Shaping a minibinder for a DUF1653 domain-containing protein

A methionine on one strand of this DUF1653 domain-containing protein lies among several side chains of a 65-residue, three-helix minibinder. The structures and binding effects described here are model predictions, and experiments might show something different.

Target sequence: MNVLQEDRSMQLQPGLYRHYKGPQYRVFSVARHSETEEEVVFYQALYGDFGMWVRPLSMFLESVEVDGEHVPRFALVEAEPSLFSRT

Starting binder: EDPLLRILREMVAETTDPERIRQLIRMQRRMIENMKGVDSPRARRNKAALRAMIRRLERKLAALQ

Co-folded model of the target and the binder:
């Protein structure tokens, strides 16, 4: 049984993101596990071996504290169209 | 194996919906394109795995025609 797919509950803008330490990643989609309802982000590092990762959506969206300021762990740099558009 | 690839294999194996199949093909093609010119052993293995899954999905889609 596999129902990891995007639906109307929570969407993250697909596109190019920058981690607060500098490295960039491409986000493809968010999927939800049908049994646990955990939402995960599908993304790919744009450096080194271009590793392909998942991370819980809540952790992807976290802010971190840098020198007393709250900044997003991953900040959108450039939006891209969703790969799961209706056609 | 990269965590995303393990999940993708499960999705590819289980899907029967033609529109979902097309979406998975589009996503995996984008992953390969992002790796254009990347030539490490890990990147080569990941590209090969993605291409194999795309071929499986293409065969599934053709069988539904």

That methionine is target M52. Each mutant carries replacements in the binder and is compared with the parent sequence, meaning the best design up to that point.

What do R20K and M31F do together in helix 2? Prediction: The mutant binds far worse, and no reliable complex emerges. Binder R20 only grazes target Q5 and F84, whereas M31 rests against target F28 and M52 and makes a backbone hydrogen bond to Q44. A rigid ring may not fit there, though the two effects cannot be separated.

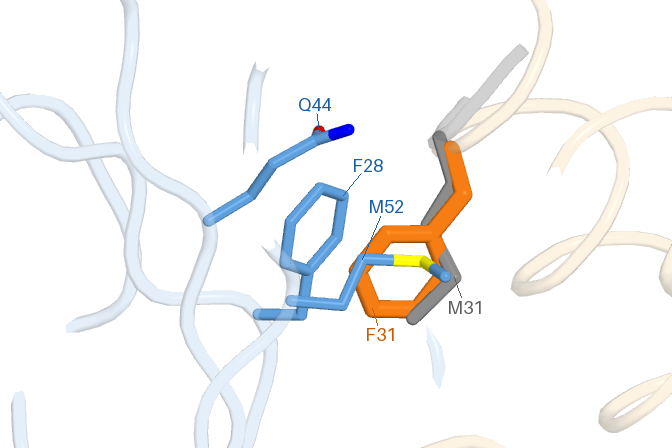
M31F beside target F28, Q44 and M52, with the old side chain gray, the new one orange and target residues blue. Only one of the repeated predictions is pictured each time, with dashes for its possible hydrogen bonds; the text goes by what most predictions agree on, which may be fewer bonds.

How does the binder fare with R26K in helix 2 and L64A in helix 3? Prediction: It binds better. Binder position 26 brushes target L83 as either arginine or lysine, and position 64 has no lasting contact either way, so the contacts leave the gain unexplained. Both replacements enter the parent sequence.

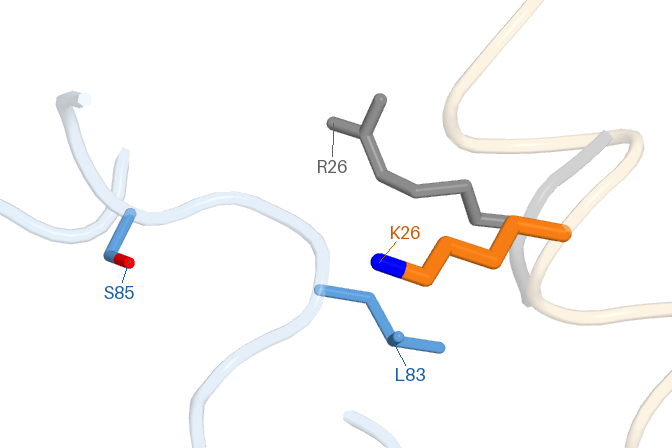
Binder R26K with target L83 and S85.

What follows from M35F in helix 2? Prediction: Binding is worse. The methionine lies against target F50, and the ring reaches Q44 and M52 as well. However, binder L5 loses target M52, and binder M31 loses its backbone hydrogen bond to Q44. The extra bulk seems to unsettle its neighbours.

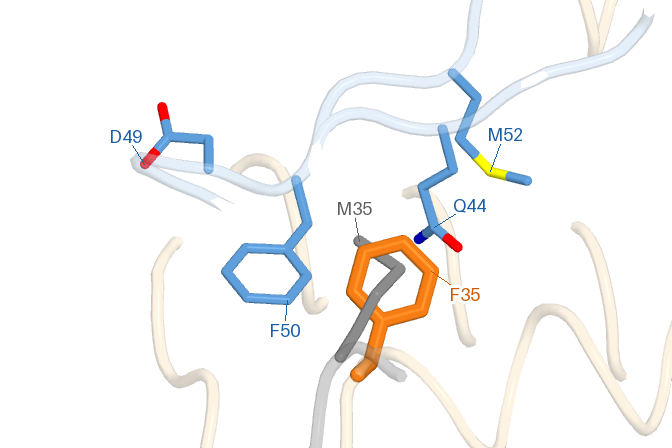
M35F with target Q44, D49, F50 and M52.

What happens with R42G in helix 3? Prediction: Binding stays about the same. Glycine gives up the arginine's contact with target D49, while binder D2 gains one with target G51. The arginine appears dispensable in this setting, but the parent sequence keeps it.

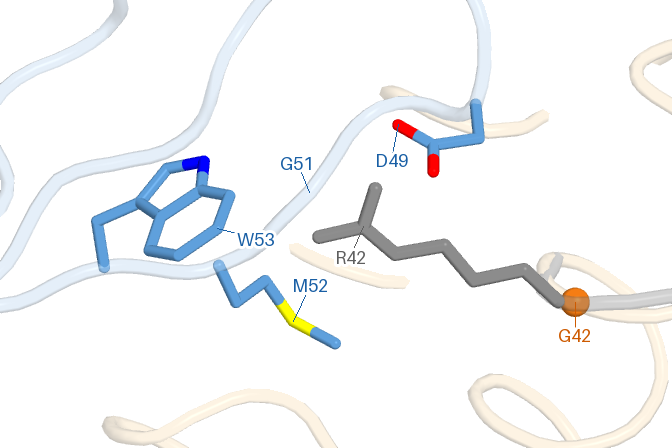
R42G near target D49, G51, M52 and W53.

How do E10V in helix 1 and R20W in helix 2 affect the complex? Prediction: This mutant binds far worse. Binder E10 has no steady partner, and valine just reaches target N2. Where R20 skims target V3, tryptophan meets target Q5, E6 and F84 and hydrogen bonds to the backbone of target L4. Binder I7 trades target F42 for target L4, and binder M27 loses F84, so the new contacts may come at the expense of more useful ones.

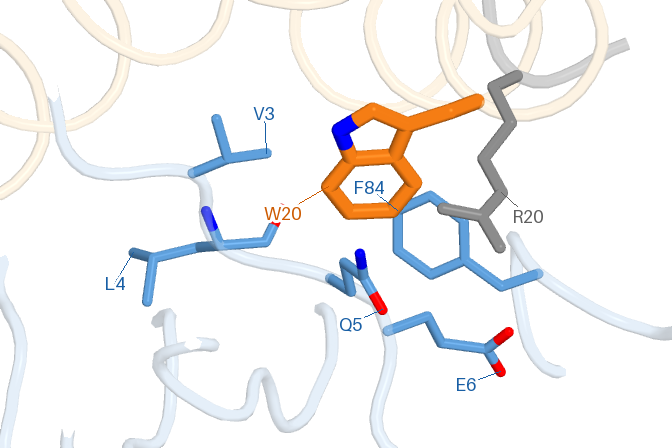
R20W with target V3, L4, Q5, E6 and F84.

What is the effect of M31E in helix 2? Prediction: Binding is far worse, with no dependable placement of the binder. A carboxylate replaces the methionine between target F28 and M52, where burying a charge is probably costly. Together with the M31F mutant, this suggests that the spot suits a flexible, nonpolar side chain.

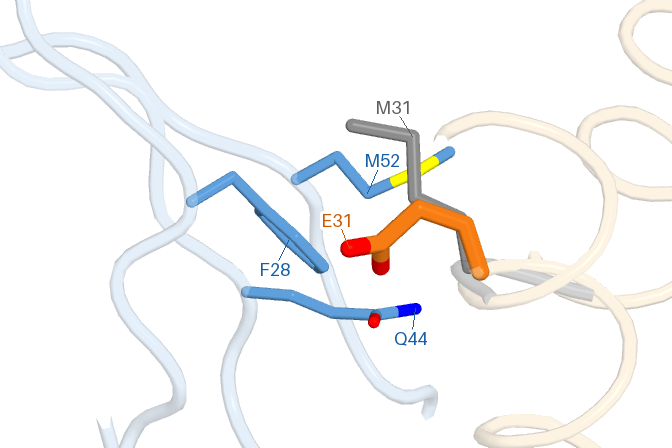
M31E, overlaid on the parent's pose, with target F28, Q44 and M52.

Where does P3V, at the start of helix 1, lead? Prediction: It leads to far worse binding. Proline sits against target W53, while valine only grazes M52. Binder D2 also loses its packing with target M52, and I7 with target F42. Proline plausibly both fits the tryptophan ring and shapes the start of the helix.

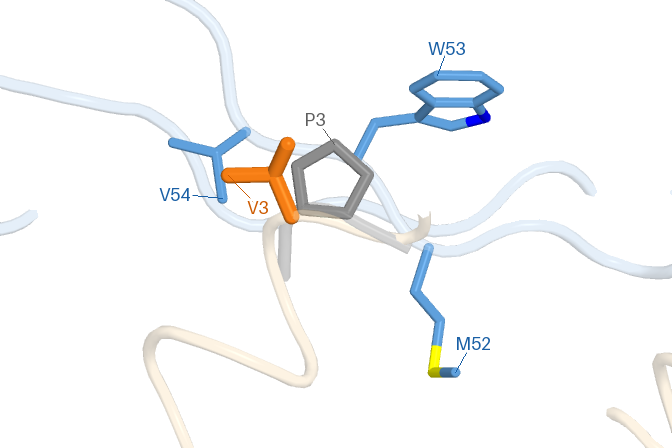
P3V with target M52, W53 and V54.

What does N46K do in helix 3? Prediction: The mutant binds better. Lysine keeps the asparagine's contact with target M52 and adds a hydrogen bond to the backbone of D49, while binder R42 forms a salt bridge with D49 and binder D2 meets G51. Binder S40 loses its bond to D49, and binder I7 and L50 lose target F42 and M52, respectively. A long chain with a positive tip probably suits this methionine beside an acidic loop. K46 joins the parent sequence.

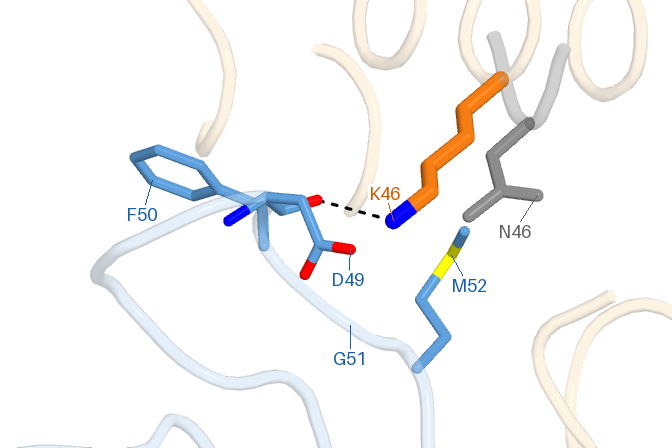
N46K with target D49, F50, G51 and M52.

What comes of L4I in helix 1 with L24I in helix 2? Prediction: Binding is far worse, and the binder finds no convincing position. Binder L4 nestles among target F42, M52, W53 and V54, with a hydrogen bond between its backbone and that of M52, whereas L24 hardly reaches F84. Isoleucine branches nearer the backbone and may distort the fit at position 4, but neither replacement is tested alone.

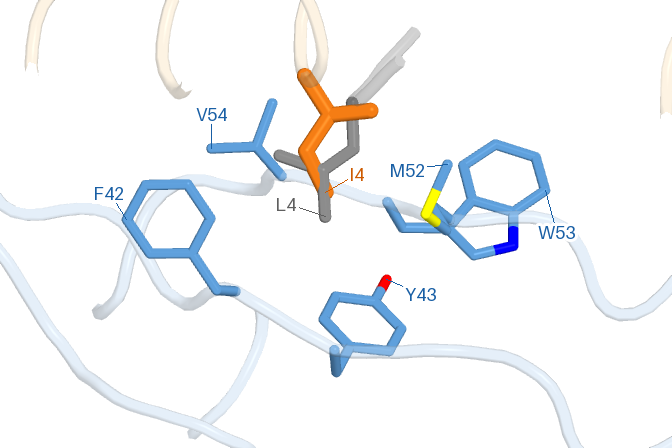
Binder L4I with target F42, Y43, M52, W53 and V54.

How does L5V in helix 1 turn out? Prediction: The mutant binds far worse, without a trustworthy docked structure. Leucine leans on target M52. Valine is shorter and less favorable in a helix, and either property could account for the loss.

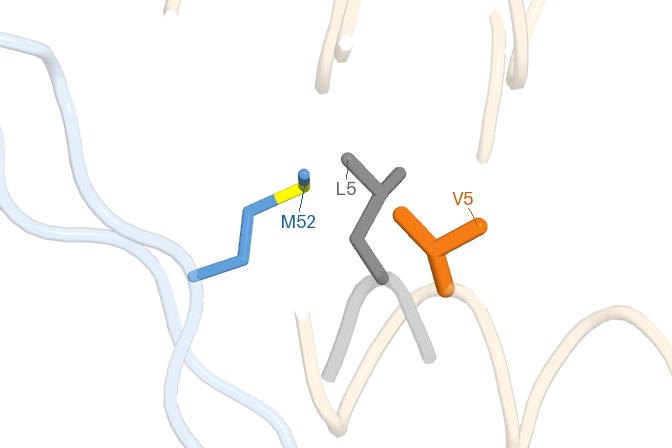
L5V beside target M52.

What if D2Y in the opening loop accompanies R30Y in helix 2? Prediction: The pair makes binding far worse. Binder D2 contacts target G51 and M52 and hydrogen bonds to the M52 backbone, while Y2 instead pairs its backbone with V54. Binder R30 touches target F28 and forms a salt bridge with E80, despite the like charge of target R26 nearby. Y30 keeps F28, adds L83 and hydrogen bonds to target R26 and E80. Binder E1 gains target Y43, W53 and R55, and N34 loses L46. The shifted N-terminus or the lost salt bridge may outweigh the gains.

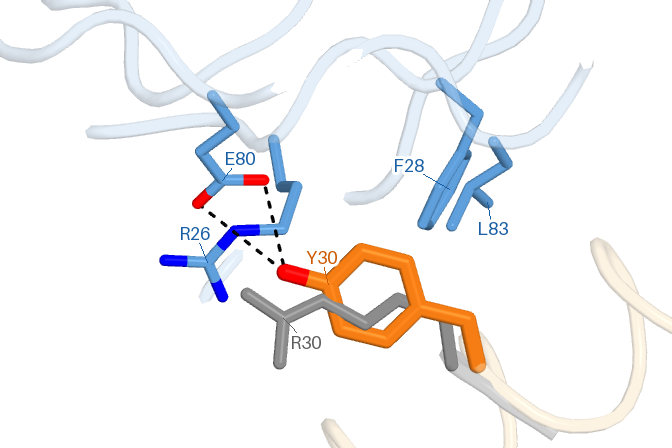
R30Y with target R26, F28, E80 and L83.

What do D2A and L4E do at the binder's N-terminal end? Prediction: They give far worse binding and no credible complex. Alanine lacks the aspartate's means of hydrogen bonding to the target M52 backbone, and glutamate brings charge to the nonpolar patch around target F42 and V54. Either could be responsible.

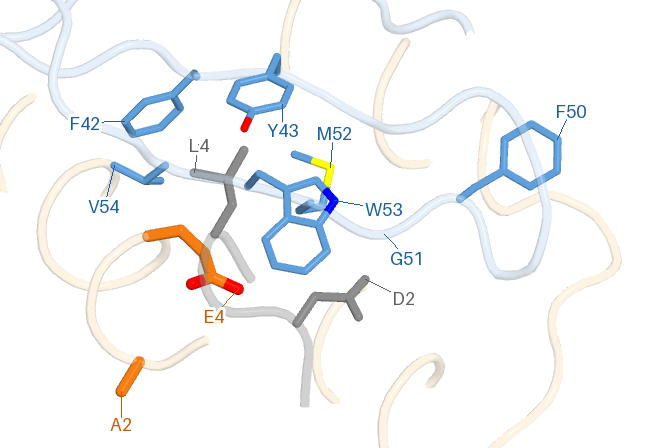
Binder L4E and D2A with target F42, F50, G51, M52, W53 and V54.

How do P3T and L4I combine in helix 1? Prediction: Binding is far worse, and the binder's position is uncertain. The mutant loses the proline that meets target W53 and reshapes the side chain among F42, M52, W53 and V54. Since P3V alone is predicted to bind far worse, losing proline might suffice, and the share due to L4I stays unknown.

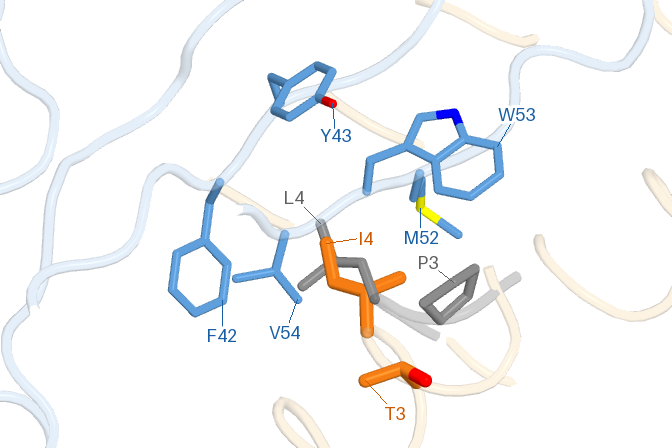
Binder L4I and P3T with target F42, Y43, M52, W53 and V54.

What results from R20E and Q23F in helix 2? Prediction: This mutant binds better. Binder Q23 contacts target F84, while phenylalanine spreads across target V3, S29, L83 and F84. Binder R20 has no steady partner in this parent, and glutamate lightly touches target M1, N2 and V3. Binder M11 gains target M1 and L50 regains M52, though M27 loses F84. The ring's nonpolar packing is a plausible cause, but it is not isolated. Both replacements pass into the parent sequence.

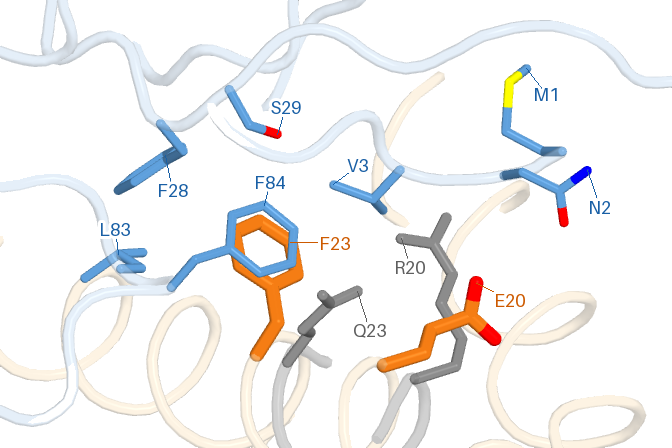
Q23F and R20E with target M1, N2, V3, S29, L83 and F84.

What about D2S in the opening loop with R42E in helix 3? Prediction: Far worse binding follows. Serine only brushes target M52, and both D2 and L4 of the binder lose their hydrogen bonds to its backbone. Glutamate gives up the salt bridge with target D49 and may repel it. The neutral R42G result points toward D2S, but that mutant predates the salt bridge and introduces no negative charge.

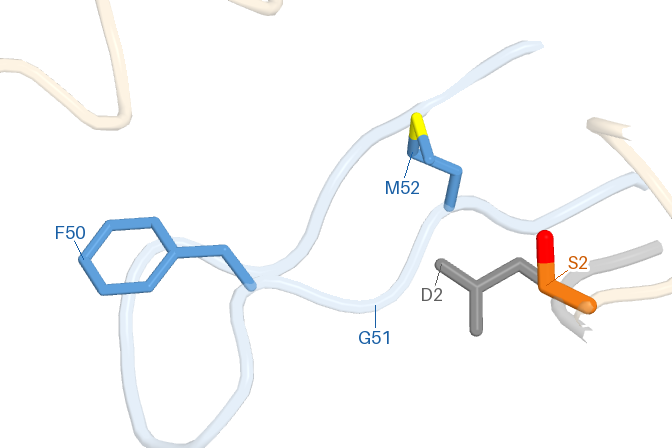
D2S with target F50, G51 and M52.

How does the binder respond to E20R in helix 2 and K46A in helix 3? Prediction: It binds worse. Arginine trades light contact with the target's first residues for Q5 and a salt bridge with E6. Alanine loses the bond to the target D49 backbone and scarcely reaches M52, though binder S40 bonds to D49 again. Binder F23 shifts from target V3 to E6, and binder M11 and K26 lose target M1 and L83, respectively. The result fits a useful role for K46, without separating it from position 20.

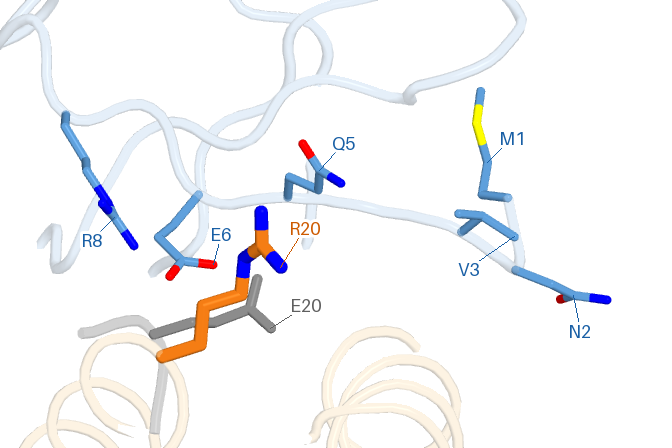
E20R with target M1, N2, V3, Q5, E6 and R8.

What do L4Y in helix 1 and F23Y in helix 2 bring? Prediction: The mutant binds far worse and has no well-defined binding mode. Tyrosine may be too large for the leucine's place among target F42, M52, W53 and V54. At position 23 it adds a hydroxyl to a ring lying against mostly nonpolar target residues, including L83 and F84. Either could upset the fit.

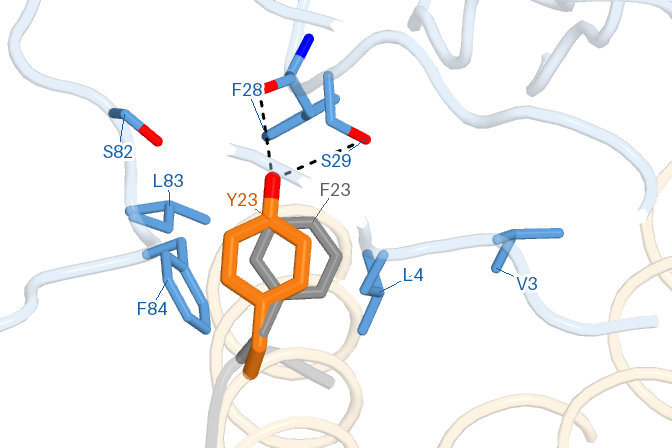
F23Y with target V3, F28, S29, L83 and F84.

The best design overall carries R20E, Q23F, R26K, N46K and L64A. It is predicted to bind far better than the starting binder, with a confidently modelled interface.

Final binder: EDPLLRILREMVAETTDPEEIRFLIKMQRRMIENMKGVDSPRARRKKAALRAMIRRLERKLAAAQ

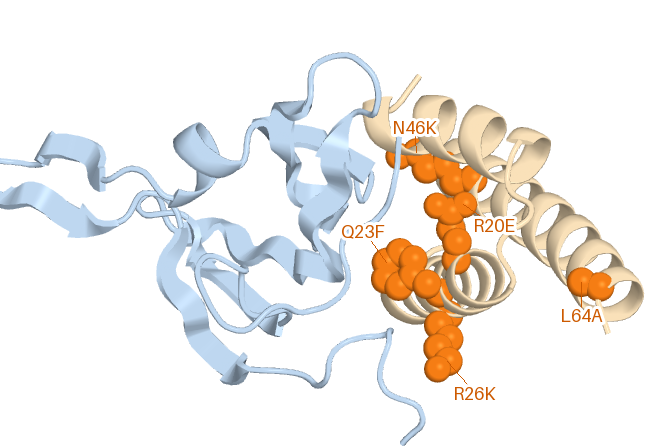
The whole final complex, with the target pale blue, the binder pale orange and the side chains that differ from the start as orange spheres.

The predictions favor a binder that surrounds target M52 with well-fitted nonpolar side chains, notably L4, L5 and a flexible M31, with proline at binder position 3 against target W53. They also favor keeping the hydrogen bonds from binder D2 and L4 to the M52 backbone, although these positions are changed only alongside others. At the target's D49 and F50 loop, they prefer a long, positive side chain at binder position 46 and methionine over phenylalanine at 35. Along helix 2, the best design sets F23 against target L83 and F84, M27 against F28 and F42, and R30 opposite E80, with E20 and K26 nearby.

The predictions argue against charge at binder position 31, valine at 3 or 5, and probably any reshaping of L4 or extra bulk at 31. New contacts are no guarantee of better predicted binding, especially when they displace those around target M52.